Designing a minibinder against a Micrococcales chitin deacetylase

The target is a protein from Micrococcales annotated as a chitin deacetylase, and the sequence used may be just one domain of it. The binding site is a face of beta strands and adjoining loops, met by an 81-residue minibinder. All structures and outcomes here are computed predictions of the interface, not measurements.

Target sequence: MLLSSENVDAIQNCLGVAVIHPGEPATPEMVHKTSEVMYVSRGQGRLESGSESHEFSEGDALYIPAGKAHSLVNTGSTPLVSVYSFPLPYRPPTTVAEGSRA

Starting binder: QFNDDDYEFELHSMKVLELKDADGNPVRIIVFLATLNGRKVVIFKVFTKDGVIAFMFDADDVDDVEPIQFPDGSVKFRLIR

Predicted complex (target, then binder):
């Protein structure tokens, strides 16, 4: 069962879907002002966070702390489909950390 | 019909994690494996400085949920089948 601000007055969180196709490069490093939870509904991938690398697969859920830079990679041969949620009634703006090359 | 709320929620396991985000703010994660109205479900509740994240999915084939904490502060929740 999914909850969203579209369905419930005064809801305090949101839910969305992201897809990363096989063979795509890793996402840029992303930073969100709020914590995120994501559930891997299909496929498998890897969470890159600083010097750490953590594999995940279908059926896993991930908690990503607010302010923590991270990137995602599809490591499989099928689409990586994830369901994500933030503690806001909308998805917060994504800040891309890759611009730190200066 | 006896589908009252007390009987229709059966808790199978509960895991509580007390964590911090990257700025040091407290975060509490509670993960339930339960039967709700005849359906086995996993429920995630994440309490943060910005509000609550709530997730629920069907979990008919899930026996347990194992939290795996990483040094960077992220956590993977492995569904054990």
């Amino acid at each position: 069962m999914l909850l969203s601000s579209e369905n419930v007055d005064a809801i305090q969180n949101c839910l969305g879907v992201a897809v990363i196709h096989p063979g795509e490069p890793a996402t840029p490093e992303m930073v969100h002002k709020t914590s995120e939870v994501m559930y891997v509904s299909r496929g498998q991938g890897r969470l890159e966070s600083g010097s750490e690398s953590h594999e995940f697969s279908e059926g896993d859920a991930l908690y990503i702390p607010a302010g923590k830079a991270h990137s995602l990679v599809n490591t499989g041969s099928t689409p990586l489909v994830s369901v994500y949620s933030f503690p806001l009634p909308y998805r917060p703006p994504t800040t891309v950390a890759e611009g730190s090359r200066a | 019909q006896f589908n009252d709320d007390d009987y229709e929620f059966e808790l199978h396991s509960m895991k509580v994690l007390e964590l911090k985000d990257a700025d040091g703010n407290p975060v509490r994660i509670i993960v339930f494996l339960a039967t709700l109205n005849g359906r086995k479900v996993v429920i995630f509740k994440v309490f943060t400085k910005d509000g609550v994240i709530a997730f629920m999915f069907d979990a008919d084939d899930v026996d347990d949920v194992e939290p795996i904490q990483f040094p960077d502060g992220s956590v993977k929740f492995r569904l054990i089948r």

The binder's sixth strand pairs with a target strand, with backbone hydrogen bonds from binder Val75 to target Tyr63 and from binder Phe77 to target Ala61. Its fourth strand lies across target Val37, Tyr39 and Ser85. Each trial is made on, and compared with, the parent sequence, meaning the best design so far.

In trial 1, p.Phe55His seems to diminish predicted affinity. Binder Phe55, in the fourth strand, rests against target Leu15, Val37, Met38 and Val83 through Ser85, whereas histidine finds no lasting contact. A more polar ring probably suits this largely nonpolar patch poorly. The parent sequence stays.

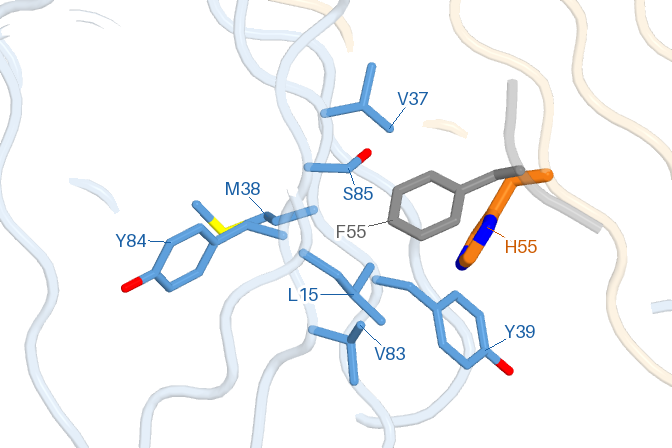
The p.Phe55His change near target Leu15, Val37 and Val83, with the old side chain gray, the new one orange and target residues blue. The close-ups each come from a single predicted structure, whose polar contacts are dashed; some don't hold up in repeat predictions, and the text doesn't count them.

With p.Ala22Leu, p.Phe55Asp and p.Phe77Tyr applied in trial 2, predicted binding is greatly reduced. The variant cannot be placed reliably on the target, so its contacts are unknown. A charge in the nonpolar patch around binder position 55 is a plausible cause, but the other changes alter residues that hydrogen-bond through their backbones to target Ala66 and Ala61. None is kept.

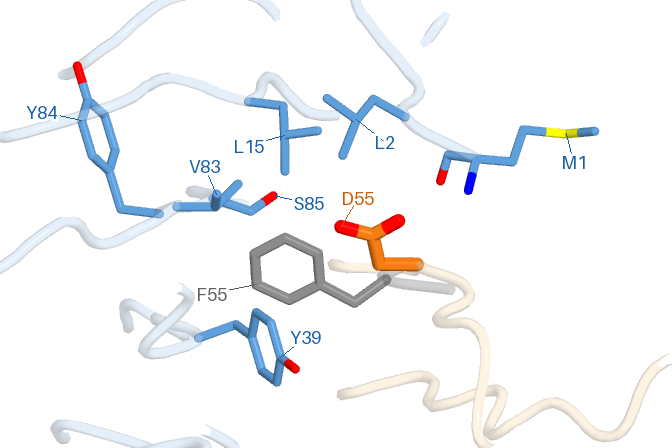
The p.Phe55Asp change, with the variant laid onto the earlier design's pose, near target Leu15, Tyr39 and Val83.

Checked in silico, p.Phe57Val in trial 3 looks like an upgrade. Both side chains touch target Tyr39 from the fourth strand. Elsewhere, binder Asp72 gains a hydrogen bond to target His54, while binder Phe55 loses target Ser85. Valine is compact, nonpolar and well suited to strands, so it may fit more easily beside the tyrosine. This becomes the parent sequence.

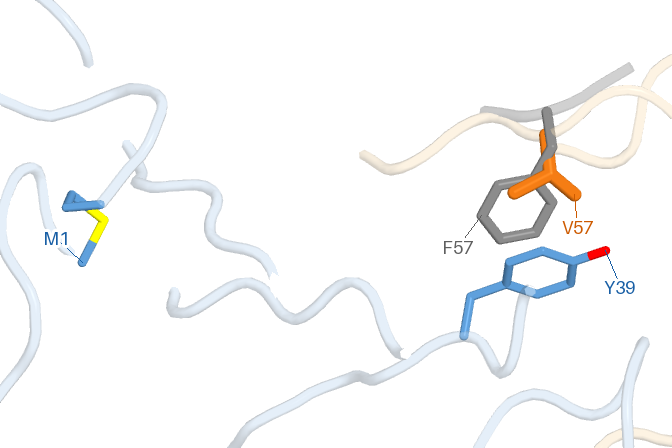
The p.Phe57Val change beside target Tyr39 and Met1.

In trial 4, p.Ser74Ile and p.Leu79Val together seem to enhance predicted affinity. Binder Ser74 only grazes the target, but isoleucine settles against target Leu47, His54, Ile64 and Lys68, plausibly filling underused space. Further along the sixth strand, Val79 keeps leucine's contact with target Gly59 and adds a hydrogen bond involving the backbone to target Asp60. This trial cannot divide the credit, and both changes carry forward.

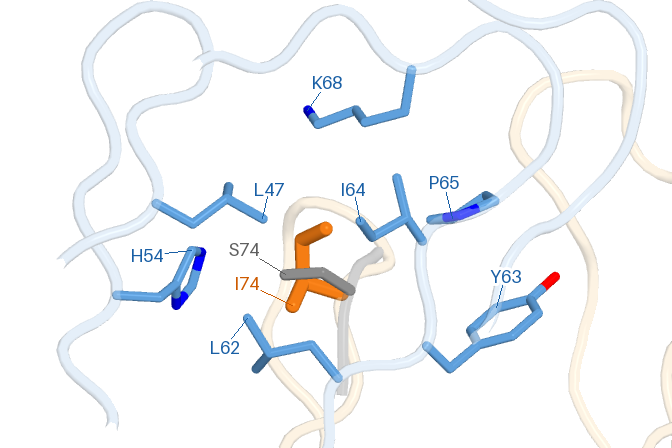
The p.Ser74Ile change among target Leu47, His54, Ile64 and Lys68.

With p.Leu19Tyr, p.Asp50Trp and p.Phe77His applied in trial 5, binding is expected to fall sharply. Binder position 19 still only skims target Tyr63. In its loop, Trp50 extends aspartate's contact with target Thr34 to Ser35, Ala66 and Pro87. Binder His77 keeps the backbone bond to target Ala61 but loses phenylalanine's packing there, and binder Val52 loses its bond to target Asn13. The tryptophan's wider reach does not rescue the set, which is dropped.

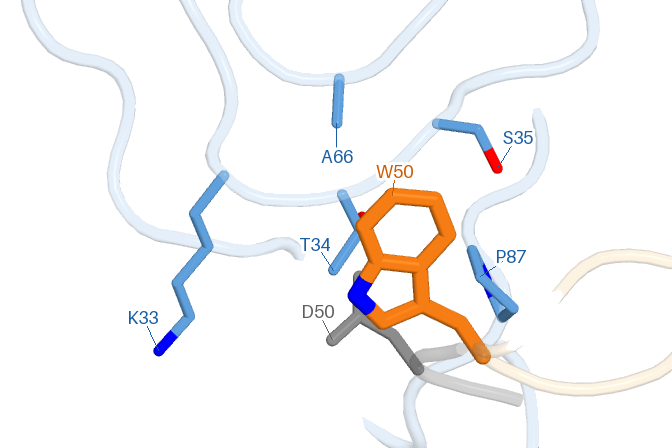
The p.Asp50Trp change near target Thr34, Ser35, Ala66 and Pro87.

Modelled together in trial 6, p.Thr48Leu and p.Val52Thr look like a major downgrade. Binder Thr48, in a loop, hardly reaches the target, while leucine presses against target Ser35, Tyr63 and Pro87. Binder Thr52 retains valine's backbone bond to target Asn13. The contacts do not explain the loss, and neither change is kept.

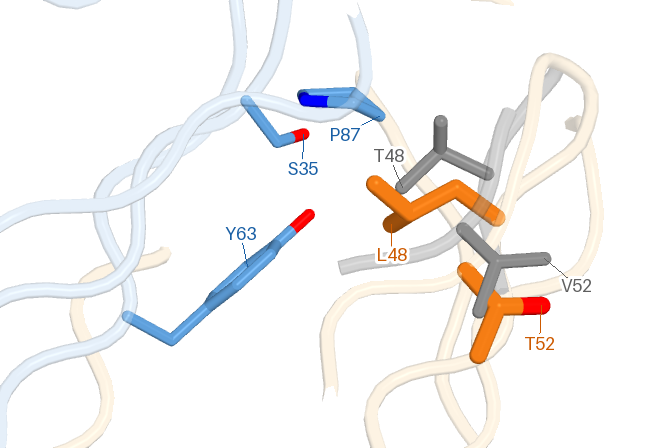
The p.Thr48Leu and p.Val52Thr changes, with target Ser35, Tyr63 and Pro87.

In trial 7, p.Thr48Asp, p.Ala54Asp and p.Lys76Leu seem to raise predicted affinity. Binder Asp48 turns a faint contact into a hydrogen bond with target Ser35, while position 54 remains marginal beside target Asn13. In the sixth strand, Leu76 gives up lysine's bond to the backbone of target Glu55 and lies against target Asp60 and Leu62. Binder Phe77 now reaches that leucine too. The new polar bond and the nonpolar packing could each help, and all three changes enter the parent sequence.

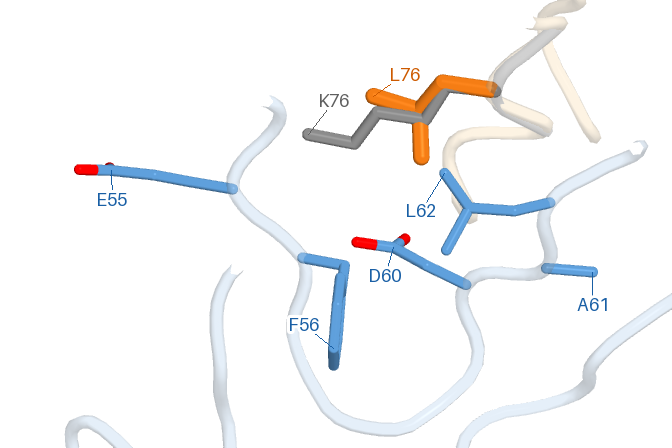
The p.Lys76Leu change near target Glu55, Asp60 and Leu62.

With p.Phe44Val and p.Asp72Tyr applied in trial 8, modelled binding is much weaker. Shrinking binder Phe44, in the third strand, removes its contact with target Ala61. In the loop, Tyr72 ends the like-charge approach to target Glu52 and bonds to it through the backbone, but forfeits aspartate's hydrogen bonds to target His54 and Lys68. Either loss could outweigh the relief of repulsion. Both changes are discarded.

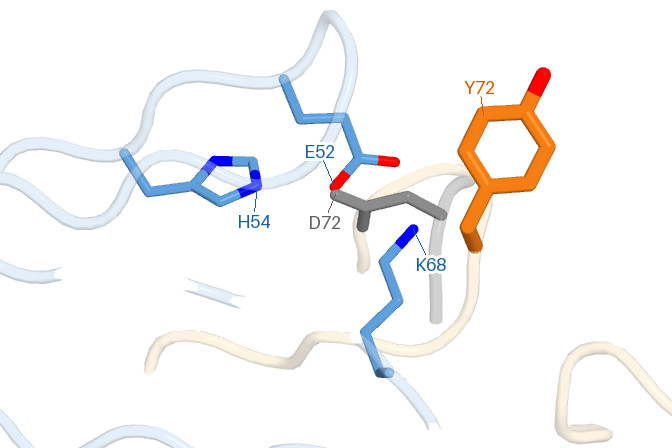
The p.Asp72Tyr change near target Glu52, His54 and Lys68.

Tested computationally in trial 9, p.Val57Thr with p.Phe70Tyr looks like a step down. Binder positions 57 and 70 keep their respective partners, target Tyr39 and His54, while binder Phe77 loses target Leu62. Each change introduces a hydroxyl that gains no hydrogen bond to the target, which may make burial more costly. The parent sequence stands.

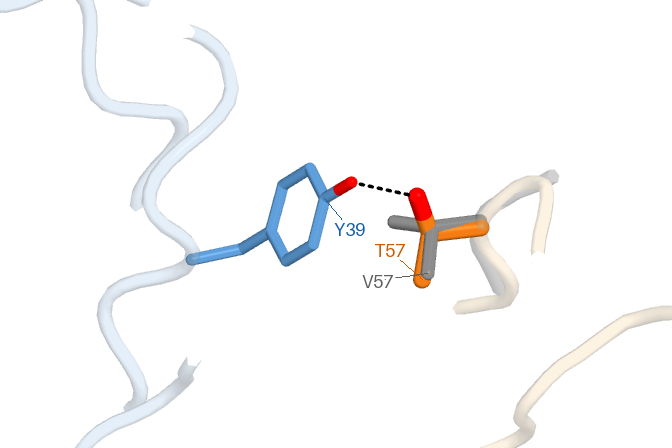
The p.Val57Thr change beside target Tyr39.

In trial 10, p.Val27Arg and p.Val75Met seem to cut predicted affinity severely. Both binder valines lie against target Tyr63, and both replacements still do. Arg27 even adds a hydrogen bond to it, and Met75 preserves the strand pairing, although binder Phe77 loses target Leu62. Long, flexible side chains may fit around this ring less well than short ones. Neither is retained.

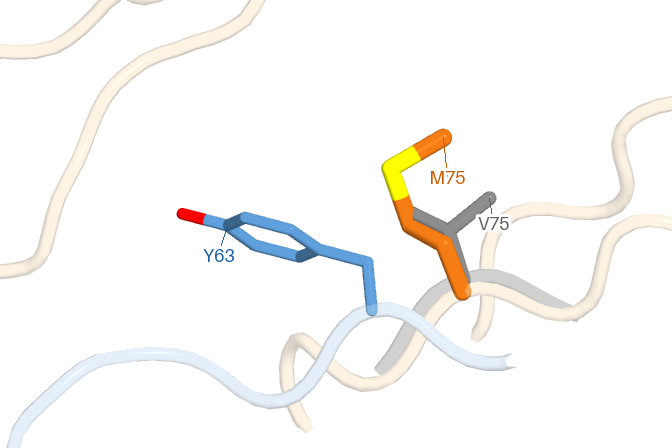
The p.Val75Met change beside target Tyr63.

With p.Ile74Ser applied in trial 11, binding is predicted to be greatly reduced. Isoleucine's packing against target His54 and Ile64 gives way to glancing contacts. Binder Asp72 also trades its bond to target His54 for one to Ser49, and binder Phe77 loses packing against target Leu62 and Tyr63. This lone reversal isolates position 74 and suggests that nonpolar bulk here steadies the neighboring contacts. Ile74 stays.

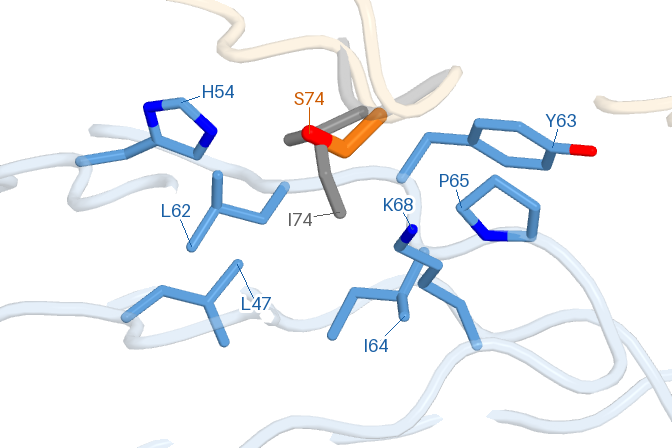
The p.Ile74Ser change near target His54, Tyr63, Ile64 and Pro65.

Checked in silico, p.Phe55Leu with p.Val79Leu in trial 12 looks like a wash. Of phenylalanine's partners, target Leu15, Val37, Tyr39 and Ser85, binder Leu55 keeps only Val37. Binder Leu79 reaches target Tyr39 and pairs its backbone with target Gly59, replacing valine's bond to Asp60. Binder Asp72 gains a salt bridge to target Lys68, while packing on target Leu62 is lost. Gains and losses may cancel, and the parent sequence is unchanged.

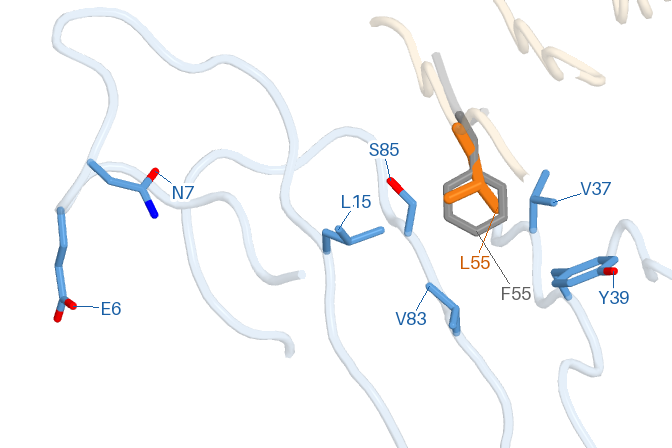
The p.Phe55Leu change near target Leu15, Val37, Tyr39 and Ser85.

In trial 13, p.Val27Phe, p.Asp48Arg and p.Val75Ile seem to lower predicted affinity steeply. Binder Phe27 and Ile75 keep the valines' contacts with target Tyr63. Binder Arg48 hydrogen-bonds to that tyrosine in place of target Ser35, and contacts with target Thr34, Glu36 and Leu62 disappear elsewhere. Enlarging three side chains around one ring may crowd it, though no single change can be blamed. All are dropped.

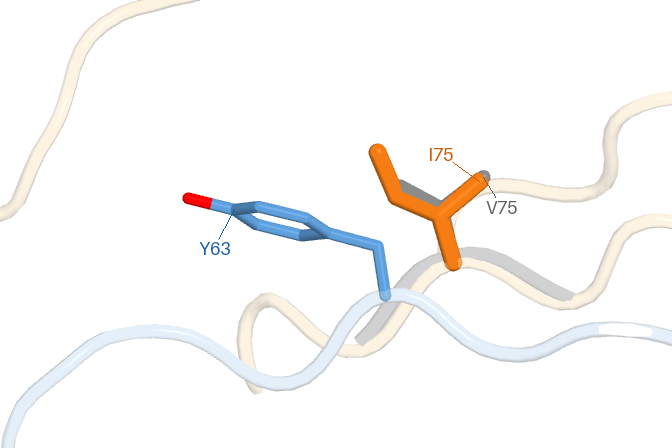
The p.Val75Ile change beside target Tyr63.

With p.Asp54Pro and p.Phe70Gly applied in trial 14, modelled binding is reduced. Binder position 54 still only brushes target Asn13, but glycine largely abandons Phe70's contact with target His54, and binder Ile74 loses target Ile64. Proline and glycine also tend to destabilize strands, where both changes sit, so the cost may lie in packing, folding or both. Neither carries forward.

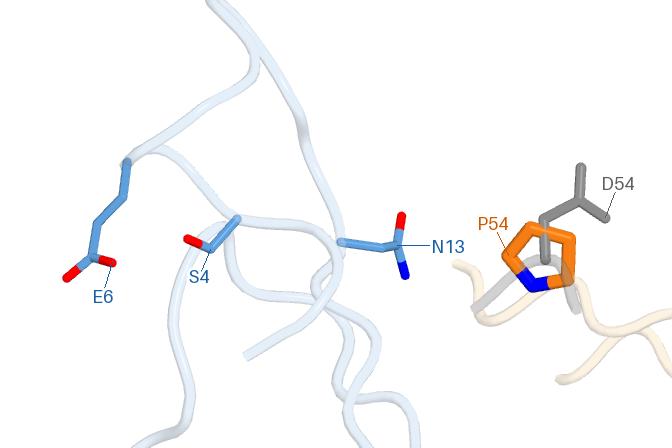
The p.Asp54Pro change near target Ser4, Glu6 and Asn13.

Modelled in trial 15, p.Asp4Tyr with p.Lys45His looks about even. Neither binder position, one in a loop and one in the third strand, engages the target consistently before or after, which probably explains the result. A new backbone bond between binder Val52 and target Leu88 brings no clear benefit. The parent sequence remains.

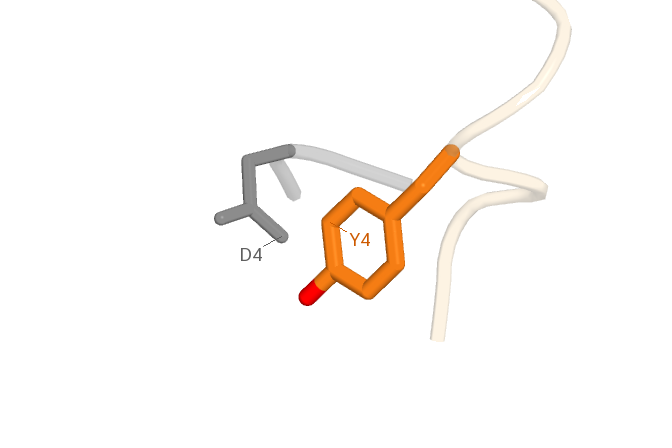
The p.Asp4Tyr change, with the old binder laid onto the new pose and no target residue close enough to draw.

In trial 16, p.Val46Asp seems to diminish predicted affinity drastically. Binder Val46 lies against target Tyr63 from the third strand, and with aspartate there no dependable binding arrangement emerges. Burying a charge in this nonpolar cluster probably disrupts the interface or the binder's own sheet. Valine stays.

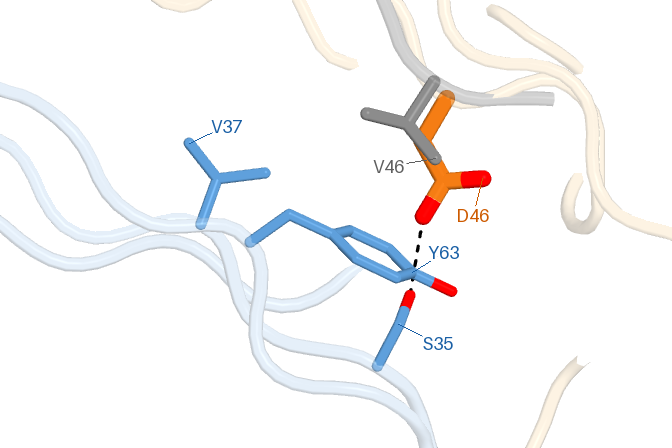
The p.Val46Asp change near target Ser35, Val37 and Tyr63.

With p.Phe9Ala and p.Phe55Leu applied in trial 17, binding is predicted to be enhanced. Binder position 9, in the first strand, has no persistent target contact either way, and Leu55 keeps only Ser85 of phenylalanine's target partners. The contacts do not account for the gain. Since Leu55 also appeared in the neutral pair of trial 12, neither change can be credited alone. Both join the parent sequence.

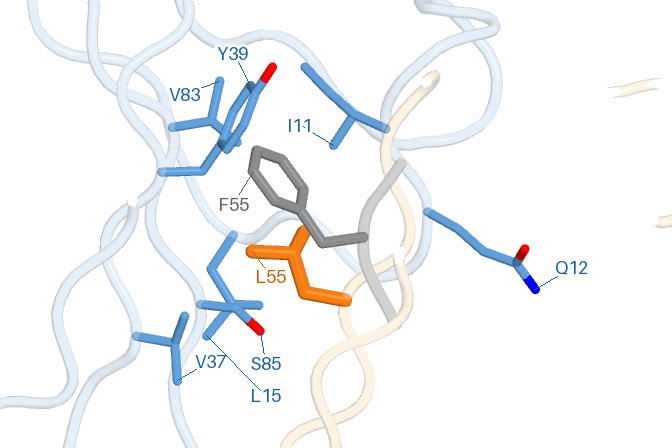
The p.Phe55Leu change near target Leu15, Val37, Tyr39 and Ser85.

Checked in silico, p.Val57Asp in trial 18 looks like a large downgrade. Aspartate still touches target Tyr39, and binder Phe44 now does too, but binder Phe77 loses target Leu62. As with threonine earlier, polarity at position 57 appears unwelcome, and a full charge is probably costlier to bury. Valine is retained.

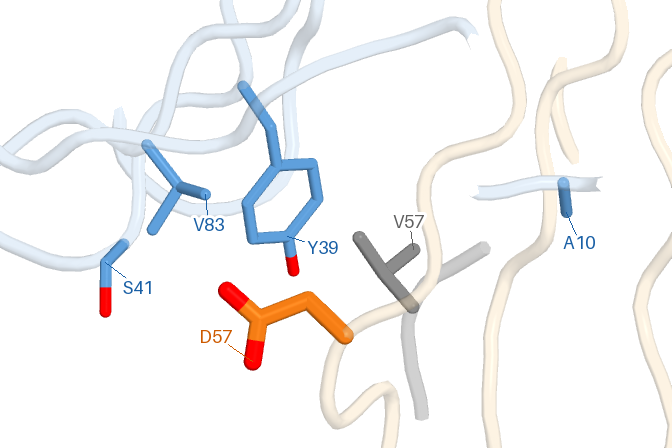
The p.Val57Asp change near target Tyr39, Ser41 and Val83.

In trial 19, p.Arg39Glu seems to leave predicted affinity intact. Neither side chain holds a contact with the target from this third-strand position, so the charge reversal presumably has little to act on. The change is not adopted.

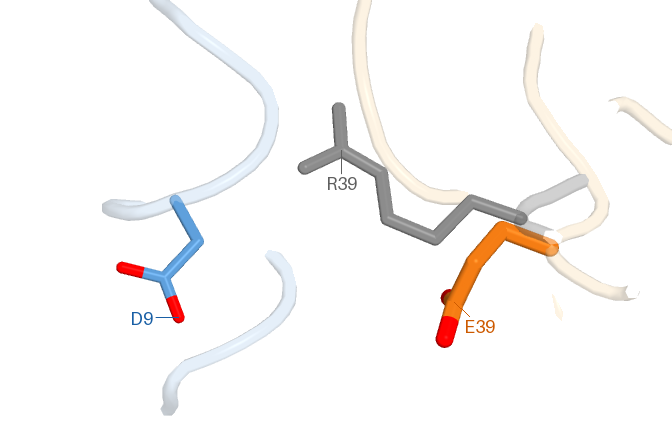
The p.Arg39Glu change, with target Asp9.

The best design is the one from trial 17, predicted to bind far better than the start and with a confidently modelled interface. It carries p.Phe9Ala, p.Thr48Asp, p.Ala54Asp, p.Phe55Leu, p.Phe57Val, p.Ser74Ile, p.Lys76Leu and p.Leu79Val.

Final binder: QFNDDDYEAELHSMKVLELKDADGNPVRIIVFLATLNGRKVVIFKVFDKDGVIDLMVDADDVDDVEPIQFPDGIVLFRVIR

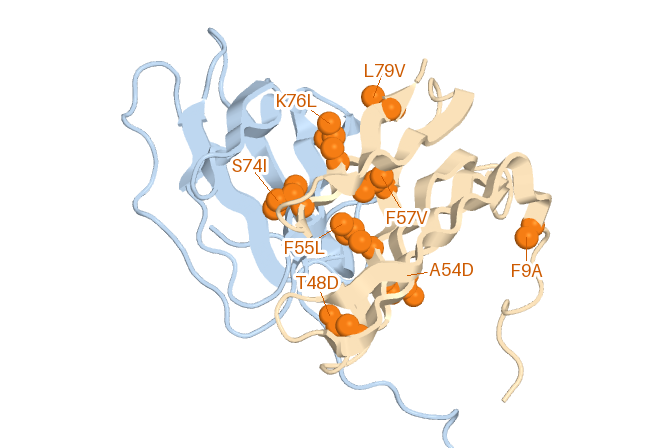
The final complex, with the target pale blue, the binder pale orange and side chains that differ from the start shown as orange spheres.

For this target, the predictions favor a binder strand paired with target Ala61 and Tyr63 through binder Phe77 and Val75, surrounded by well-fitted nonpolar side chains. Single changes give the clearest evidence: isoleucine at binder position 74 against target His54 and Ile64, valine at 46 against target Tyr63, and valine at 57 against target Tyr39. Position 55 accommodates phenylalanine or leucine. Binder Ile53, never varied, spans target Glu36, Val37 and Ser85 through Pro87 throughout the start and end models.

Combined changes give softer support for keeping valines at binder positions 27 and 75, phenylalanines at 44, 70 and 77, and leucine at 76 against target Leu62. The favored design places its polar contacts toward the margins, with binder Asp48 bonding to target Ser35, Asp72 to target His54 and Lys68, and Arg78 forming a salt bridge with target Asp60.

The predictions disfavor polar or charged residues at binder positions 46, 55, 57 and 74 and, less certainly, extra bulk around target Tyr63 or proline and glycine within the strands. They favor fit over reach, since several variants that touch more of the target are predicted to bind much worse.